Single edits to a nanobody modelled against an endonuclease/exonuclease/phosphatase family protein

Target, from a Deltaproteobacteria bacterium (possibly one domain of the protein): MKLLRVLTYNIQFGRGMDRVIDLDRIAAAIRPFDPDALALQEVDIHRARSGFCDQAQYLADKLGLALEFSTAIENGTERCGNATLTKLPILATRHVRLPRRTPISEPRTALLTRLAWGDTELDLINTHLTDALGMAERQSQVEEVLAAVGDRRTIVCGDLNCTPLSRPFRTLARQLRPIASPRSWPSTLPLIPLDHILIAGDLRVVRSGLWRGPGVRRASDHAPVFAELERGTAPGAVAA

Starting nanobody (VHH): EVQLVESGGGLVQAGGSLRLSCVASGITIDDRLLAWYRQPPGNERDWVATIFEGYIVYADSVKGRFTVSRDNAKNTLYLQMNSLEPEDTATYYCWDRRYDIWGQGTLVTVSS

Computed backbone of the complex, before any changes:
């Protein structure tokens, strides 16, 4: 079975460090990695700030990948949320609305996509956790993400808006194995690890880290984070 | 209304020390990504330091001389500046990433 290539990328609705929205630059950054599964955050559909583009569909077409989209923010026809793009067969999709402490907090979602992977399957959870004040809202969101993790091979990734030193991250790490937490923000001078990949079940990391594709220093305010995975041989944590 | 207010600037001789304060109102500063920037006269703003969740990182030009800390009870971010050089002369600003809000700045002048 070939390696599974996963990339997570907060694309800031296509706006680079030069304040120019350029989805072709985003696609160019991604293409040499050739992901099997791509988890995007801060993806706009028909929003004025990004020129009313359906960015999810645009990137899916440019990369030749199937698309699932989970709406976090909706205002009329405008949407912002998470996009999962993949060349693997999609078996099921589940949207998880994440908890909010106040009605003024920005809504957040987790997009669970069940994928066929050779003769087996896995769950990919693409999420963008709150940047709200304090850890309490993010902690509740982490707990909801963990409640969505089932008994199968699982990859949780995205912009978690927290570092490995934080309580929400440590809560994830009690049930999931962190495999990529490089300094990912800001992309021009990466200082803070905000973007992560964690796994559960029969998975083993071969390689992971910061993706250094063309233009990644400027294409978004985050750098992309990747993992290359294979089936594990260690059944100790139960194939869950 | 969310505000950041810097203070503690002034005139200091090279080799001296100053401590800048950034007092926040309308928000709490705990567990936020906050940064110090400075703008030398006639130049663009330069990044100085960032603090977030136990990560504190500094620009190379100030590393070892400047220290960031915060006091959550006083809702205040601090910049301790030691071994000041004339090149540190600038207006110093604090910045909150979430709201993209800047303070009014506090002027530091380092004379030789």

The site lay mostly in target loops, at D131 to G134, N161 to S166, R183, W185, L189, L191 to L194, D221 and H222, with M135 and R138 contributed by helix. The binder approached it with all three CDRs and framework residue W47. Residues are numbered sequentially along each chain, without an antibody numbering scheme. All structures and binding effects were computed, and none has been tested by experiment. Each mutant carried one edit to the incumbent, the best design up to that point, and was compared with it.

The first mutant changed R to N at position 97, in CDR3, where the arginine lay against target W185. Taken on its own, the edit was predicted to disfavor binding strongly. The mutant could not be placed reliably on the target, so its contacts were unknown. Arginine can lay a long chain and a flat cation over an indole ring, and asparagine probably lacked the reach and charge to do so.

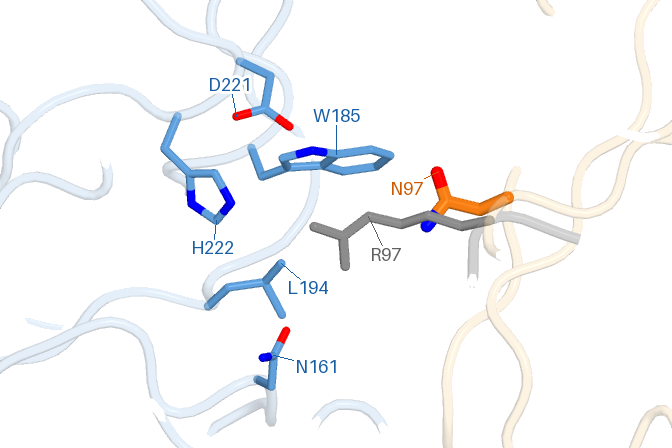
R to N at binder position 97 near target W185 and H222, with the old side chain gray, the new one orange and target residues blue, as in all close-ups. Throughout, dashed lines are the polar contacts of just the one model drawn; the text goes by what most predictions agree on, which may be fewer bonds.

In CDR2, Y was changed to D at position 55. The tyrosine had rested on target T163, P164, L165, I192 and P193. In the prediction, this rendered the binder far less sticky toward the target, and no dependable complex emerged. That patch is largely nonpolar, so the likely cost was the loss of a broad ring, compounded by a carboxylate with no charged partner among those residues.

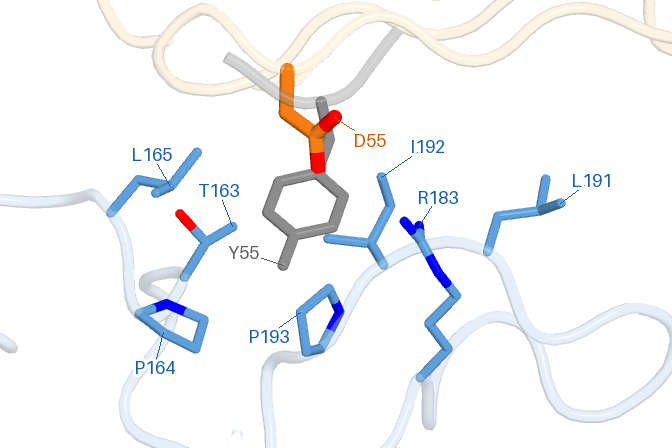
Y to D at binder position 55, with target T163, P164, L165, I192 and P193.

The next mutant changed E to Q at position 53, also in CDR2. The glutamate had formed a salt bridge with target R138, touched C162 and T163, and hydrogen-bonded to T163, including its backbone. The edit left the predicted hold on the target tighter, and this mutant became the incumbent. Q53 touched target M135, C162, T163 and S166, and hydrogen-bonded with T163 through both its own backbone and the target's. Binder D31 took over the salt bridge to R138, while binder R98 lost contact with target A132. A neutral amide, able to donate as well as accept hydrogen bonds, may have suited this loop better, with the aspartate still answering the target's charge.

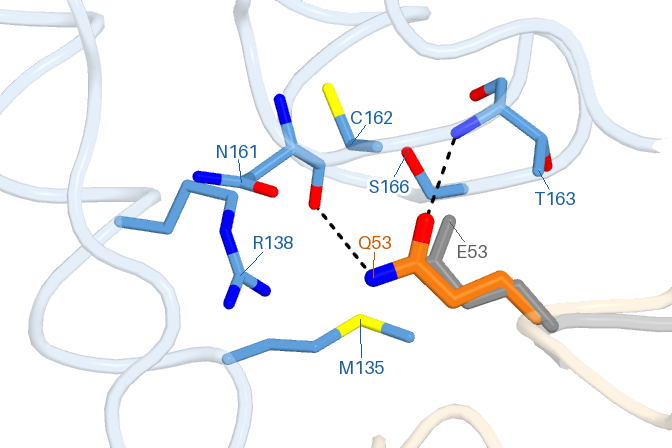
E to Q at binder position 53, with target M135, R138, C162, T163 and S166.

In CDR1, T was changed to M at position 28, where the threonine only grazed target L133. With this edit, the binder was predicted to grip the target worse, and the incumbent stood. Methionine likewise only brushed L133, so the longer side chain gained nothing visible. The contacts did not explain the decline.

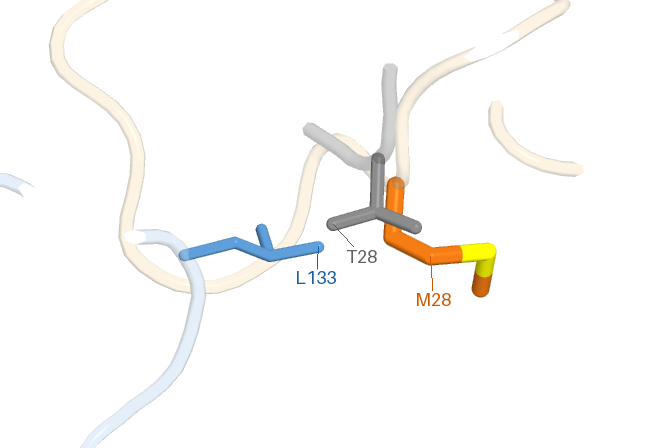
T to M at binder position 28, with target L133.

Another mutant changed Y to V at position 55, whose ring in the incumbent covered target T163, P164, L165 and P193. Its predicted binding was judged far worse than the incumbent's, and its placement was uncertain. Since uncharged valine fared badly just as aspartate had, charge alone could not account for both results. The shared loss of a large aromatic surface spanning two target loops was the more likely cause.

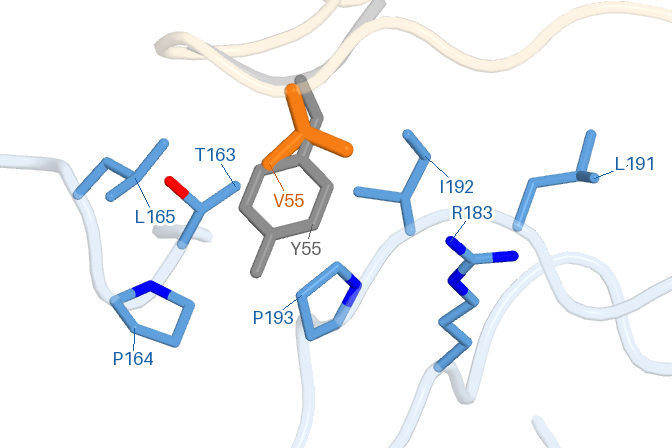
Y to V at binder position 55, with target T163, P164, L165 and P193.

In CDR3, R was changed to H at position 98. The arginine had contacted target D131 and formed a salt bridge with it. Taken on its own, the edit appeared to favor binding in the model, and it was carried forward alongside Q53. H98 hydrogen-bonded to D131 and lay against both D131 and A132, although binder R32 lost its contact with target L133. The compact imidazole may have fitted this loop more closely while still giving the aspartate a polar partner, at less cost in side-chain flexibility.

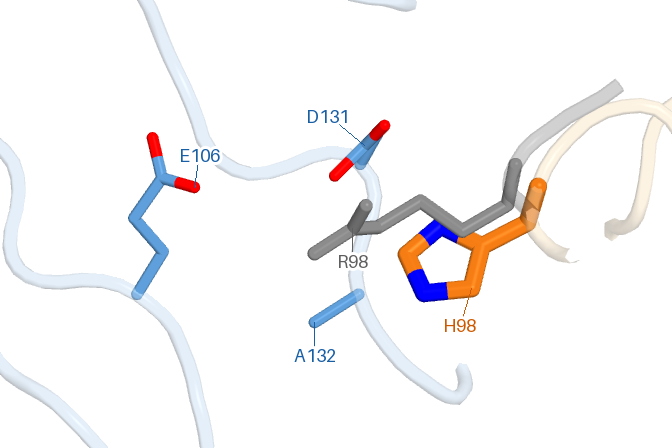
R to H at binder position 98, with target E106, D131 and A132.

At neighboring position 97, R was changed to I, replacing the side chain that leaned on target W185. This was predicted to make the binder much less sticky toward the target, and the model gave no trustworthy arrangement of the pair. A hydrophobic residue thus served no better than polar asparagine, which suggested that arginine's length or its charged tip mattered beside the tryptophan.

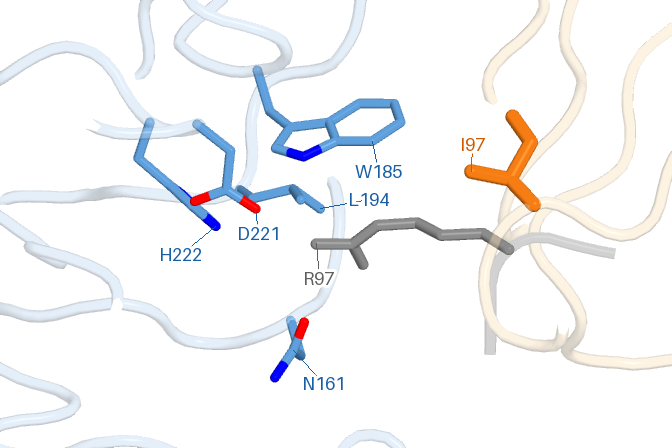
R to I at binder position 97, with target W185, L194, D221 and H222.

In CDR2, F was changed to Y at position 52. The phenylalanine had sat among target N161, C162, T163, I192 and L194. The edit left the modelled hold tighter than the incumbent's, and Y52 joined Q53 and H98 in the new incumbent. Tyrosine kept those contacts except the one with C162 and added a hydrogen bond to the backbone of N161. The gain plausibly came from the hydroxyl finding a polar partner while the ring stayed against the nonpolar I192 and L194.

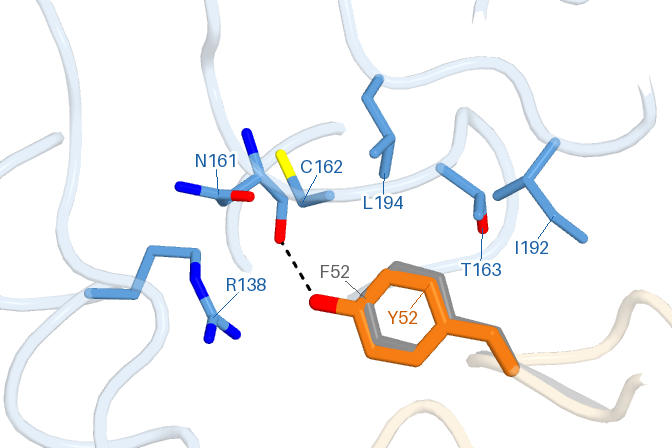
F to Y at binder position 52, with target N161, C162, T163, I192 and L194.

The following mutant changed L to F at position 33, in CDR1, where the leucine was in contact with target W185. With this edit, the binder was expected to grip the target far worse, and no reliable binding geometry was found. Although two aromatic rings can pair well, binder R97 also occupied the space around W185, and a larger, stiffer side chain may not have fitted.

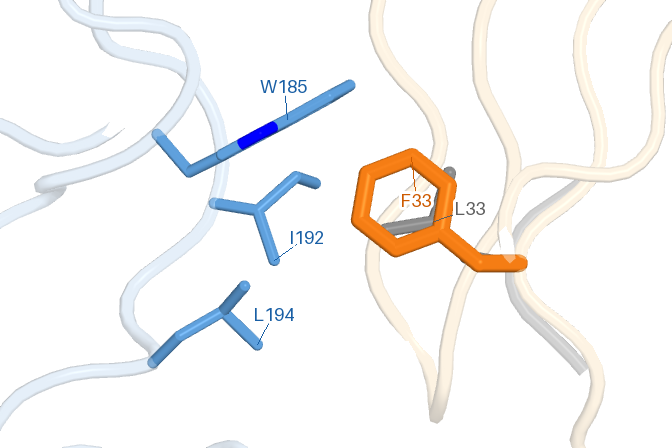
L to F at binder position 33, with target W185, I192 and L194.

Also in CDR1, D was changed to T at position 31. In the incumbent, the aspartate touched target G134 and M135, hydrogen-bonded to the M135 backbone and formed the salt bridge with R138. Computed binding for this mutant was judged far worse, and the complex could not be modelled with confidence. Threonine cannot form a salt bridge, and with position 53 already neutral, the edit probably left R138 without an acidic partner.

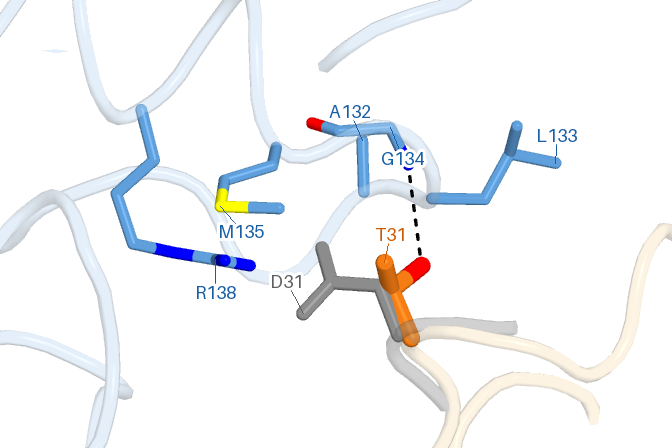
D to T at binder position 31, with target G134, M135 and R138.

A further mutant changed R to P at position 97. By this stage the arginine both lay on target W185 and hydrogen-bonded to H222. Taken on its own, the edit appeared strongly unfavorable to predicted binding, and the binder's position was left unresolved. Like asparagine and isoleucine, proline lacks arginine's reach and charge, the simplest explanation for all three results. Its ring may also have distorted the CDR3 backbone.

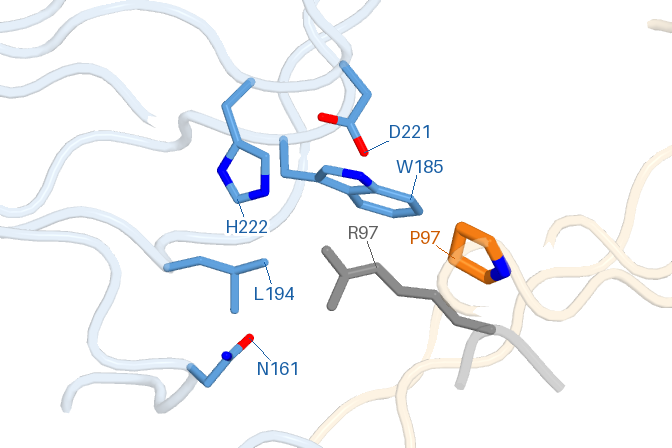
R to P at binder position 97, with target W185, D221 and H222.

In CDR2, G was changed to L at position 54, where the glycine made only glancing contact with target L165. The edit rendered the binder far less sticky in the prediction. Leucine did settle against L165, and binder Y55 regained contact with target I192. However, binder Q53 lost its close fit against T163 and S166 and the hydrogen bond from its own backbone to T163, while gaining a different hydrogen bond to that residue. The added hydrophobic contact seemed to come at the price of unseating its neighbor, perhaps because the loop needed glycine's small size or backbone freedom.

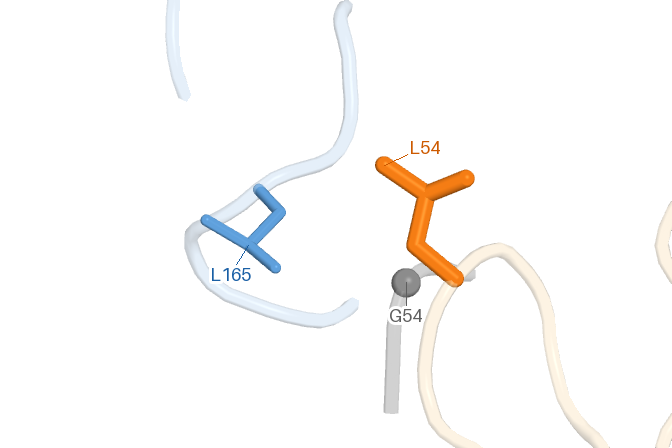
G to L at binder position 54, with target L165.

Next, Q was changed to R at position 53. The glutamine had touched target C162, T163 and S166 and made backbone hydrogen bonds with T163. The edit left the predicted hold much looser than the incumbent's, with no credible docking to inspect. Arginine is longer than either glutamate or glutamine and would bring a positive charge near target R138, so crowding or repulsion could have been responsible.

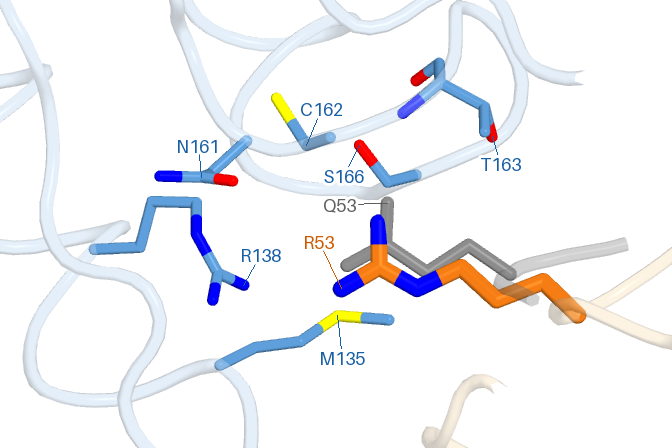
Q to R at binder position 53, with target R138, C162, T163 and S166.

Another mutant changed G to P at position 54, replacing the glycine that just skimmed target L165. With this edit, the binder was predicted to grip the target far worse, and its orientation could not be established. Proline restricts the backbone and removes an amide hydrogen. Together with the leucine result, this suggested that glycine mattered for the shape of CDR2 despite making so little contact itself.

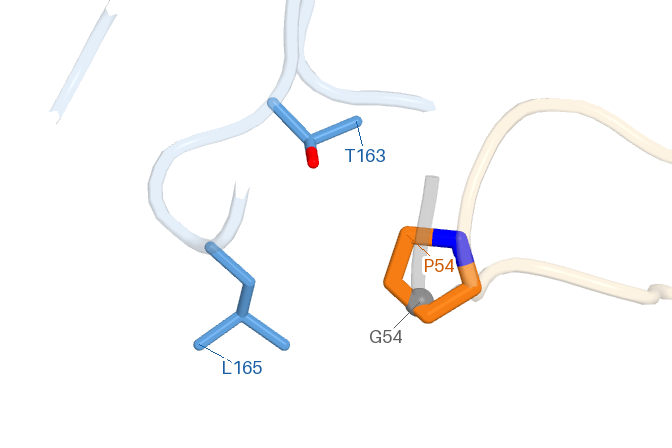
G to P at binder position 54, with target T163 and L165.

The best design overall carried E to Q at position 53, R to H at position 98 and F to Y at position 52. It was predicted to bind far better than the starting nanobody, with moderate confidence in the modelled interface.

Final nanobody: EVQLVESGGGLVQAGGSLRLSCVASGITIDDRLLAWYRQPPGNERDWVATIYQGYIVYADSVKGRFTVSRDNAKNTLYLQMNSLEPEDTATYYCWDRHYDIWGQGTLVTVSS

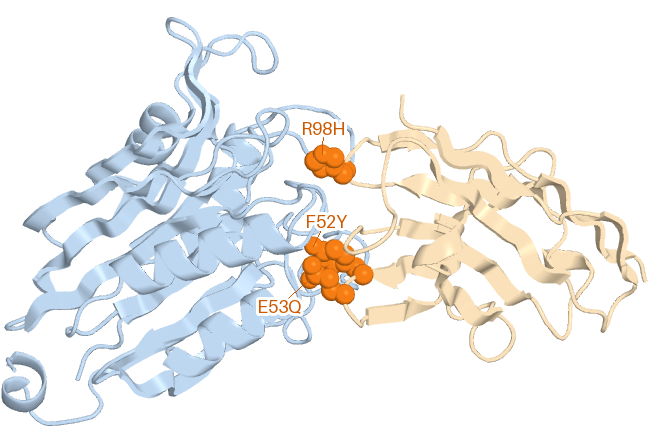
The whole final complex, with the target pale blue, the binder pale orange and the side chains that differ from the start as orange spheres.

The predictions favored a binder whose CDR2 fitted closely along target N161 to S166. This meant a hydroxyl-bearing ring at position 52 to reach the N161 backbone, a neutral amide at 53 beside T163, glycine at 54 and a broad aromatic side chain at 55 across P164, L165 and P193. Target W185 was best met by leucine at binder position 33 and arginine at 97, which also reached H222. Target R138 favored an acid at position 31, and D131 favored a compact hydrogen-bonding histidine over arginine at 98. Binder W47, T50 and V57 covered target L189, L191 and I192, and binder W95 touched W185, but these positions were never varied. The changes to avoid, according to the predictions, were shortening the side chains at 55 or 97, replacing glycine 54, removing the acid at 31, placing a cation at 53, and adding bulk at 33 or, less severely, at 28.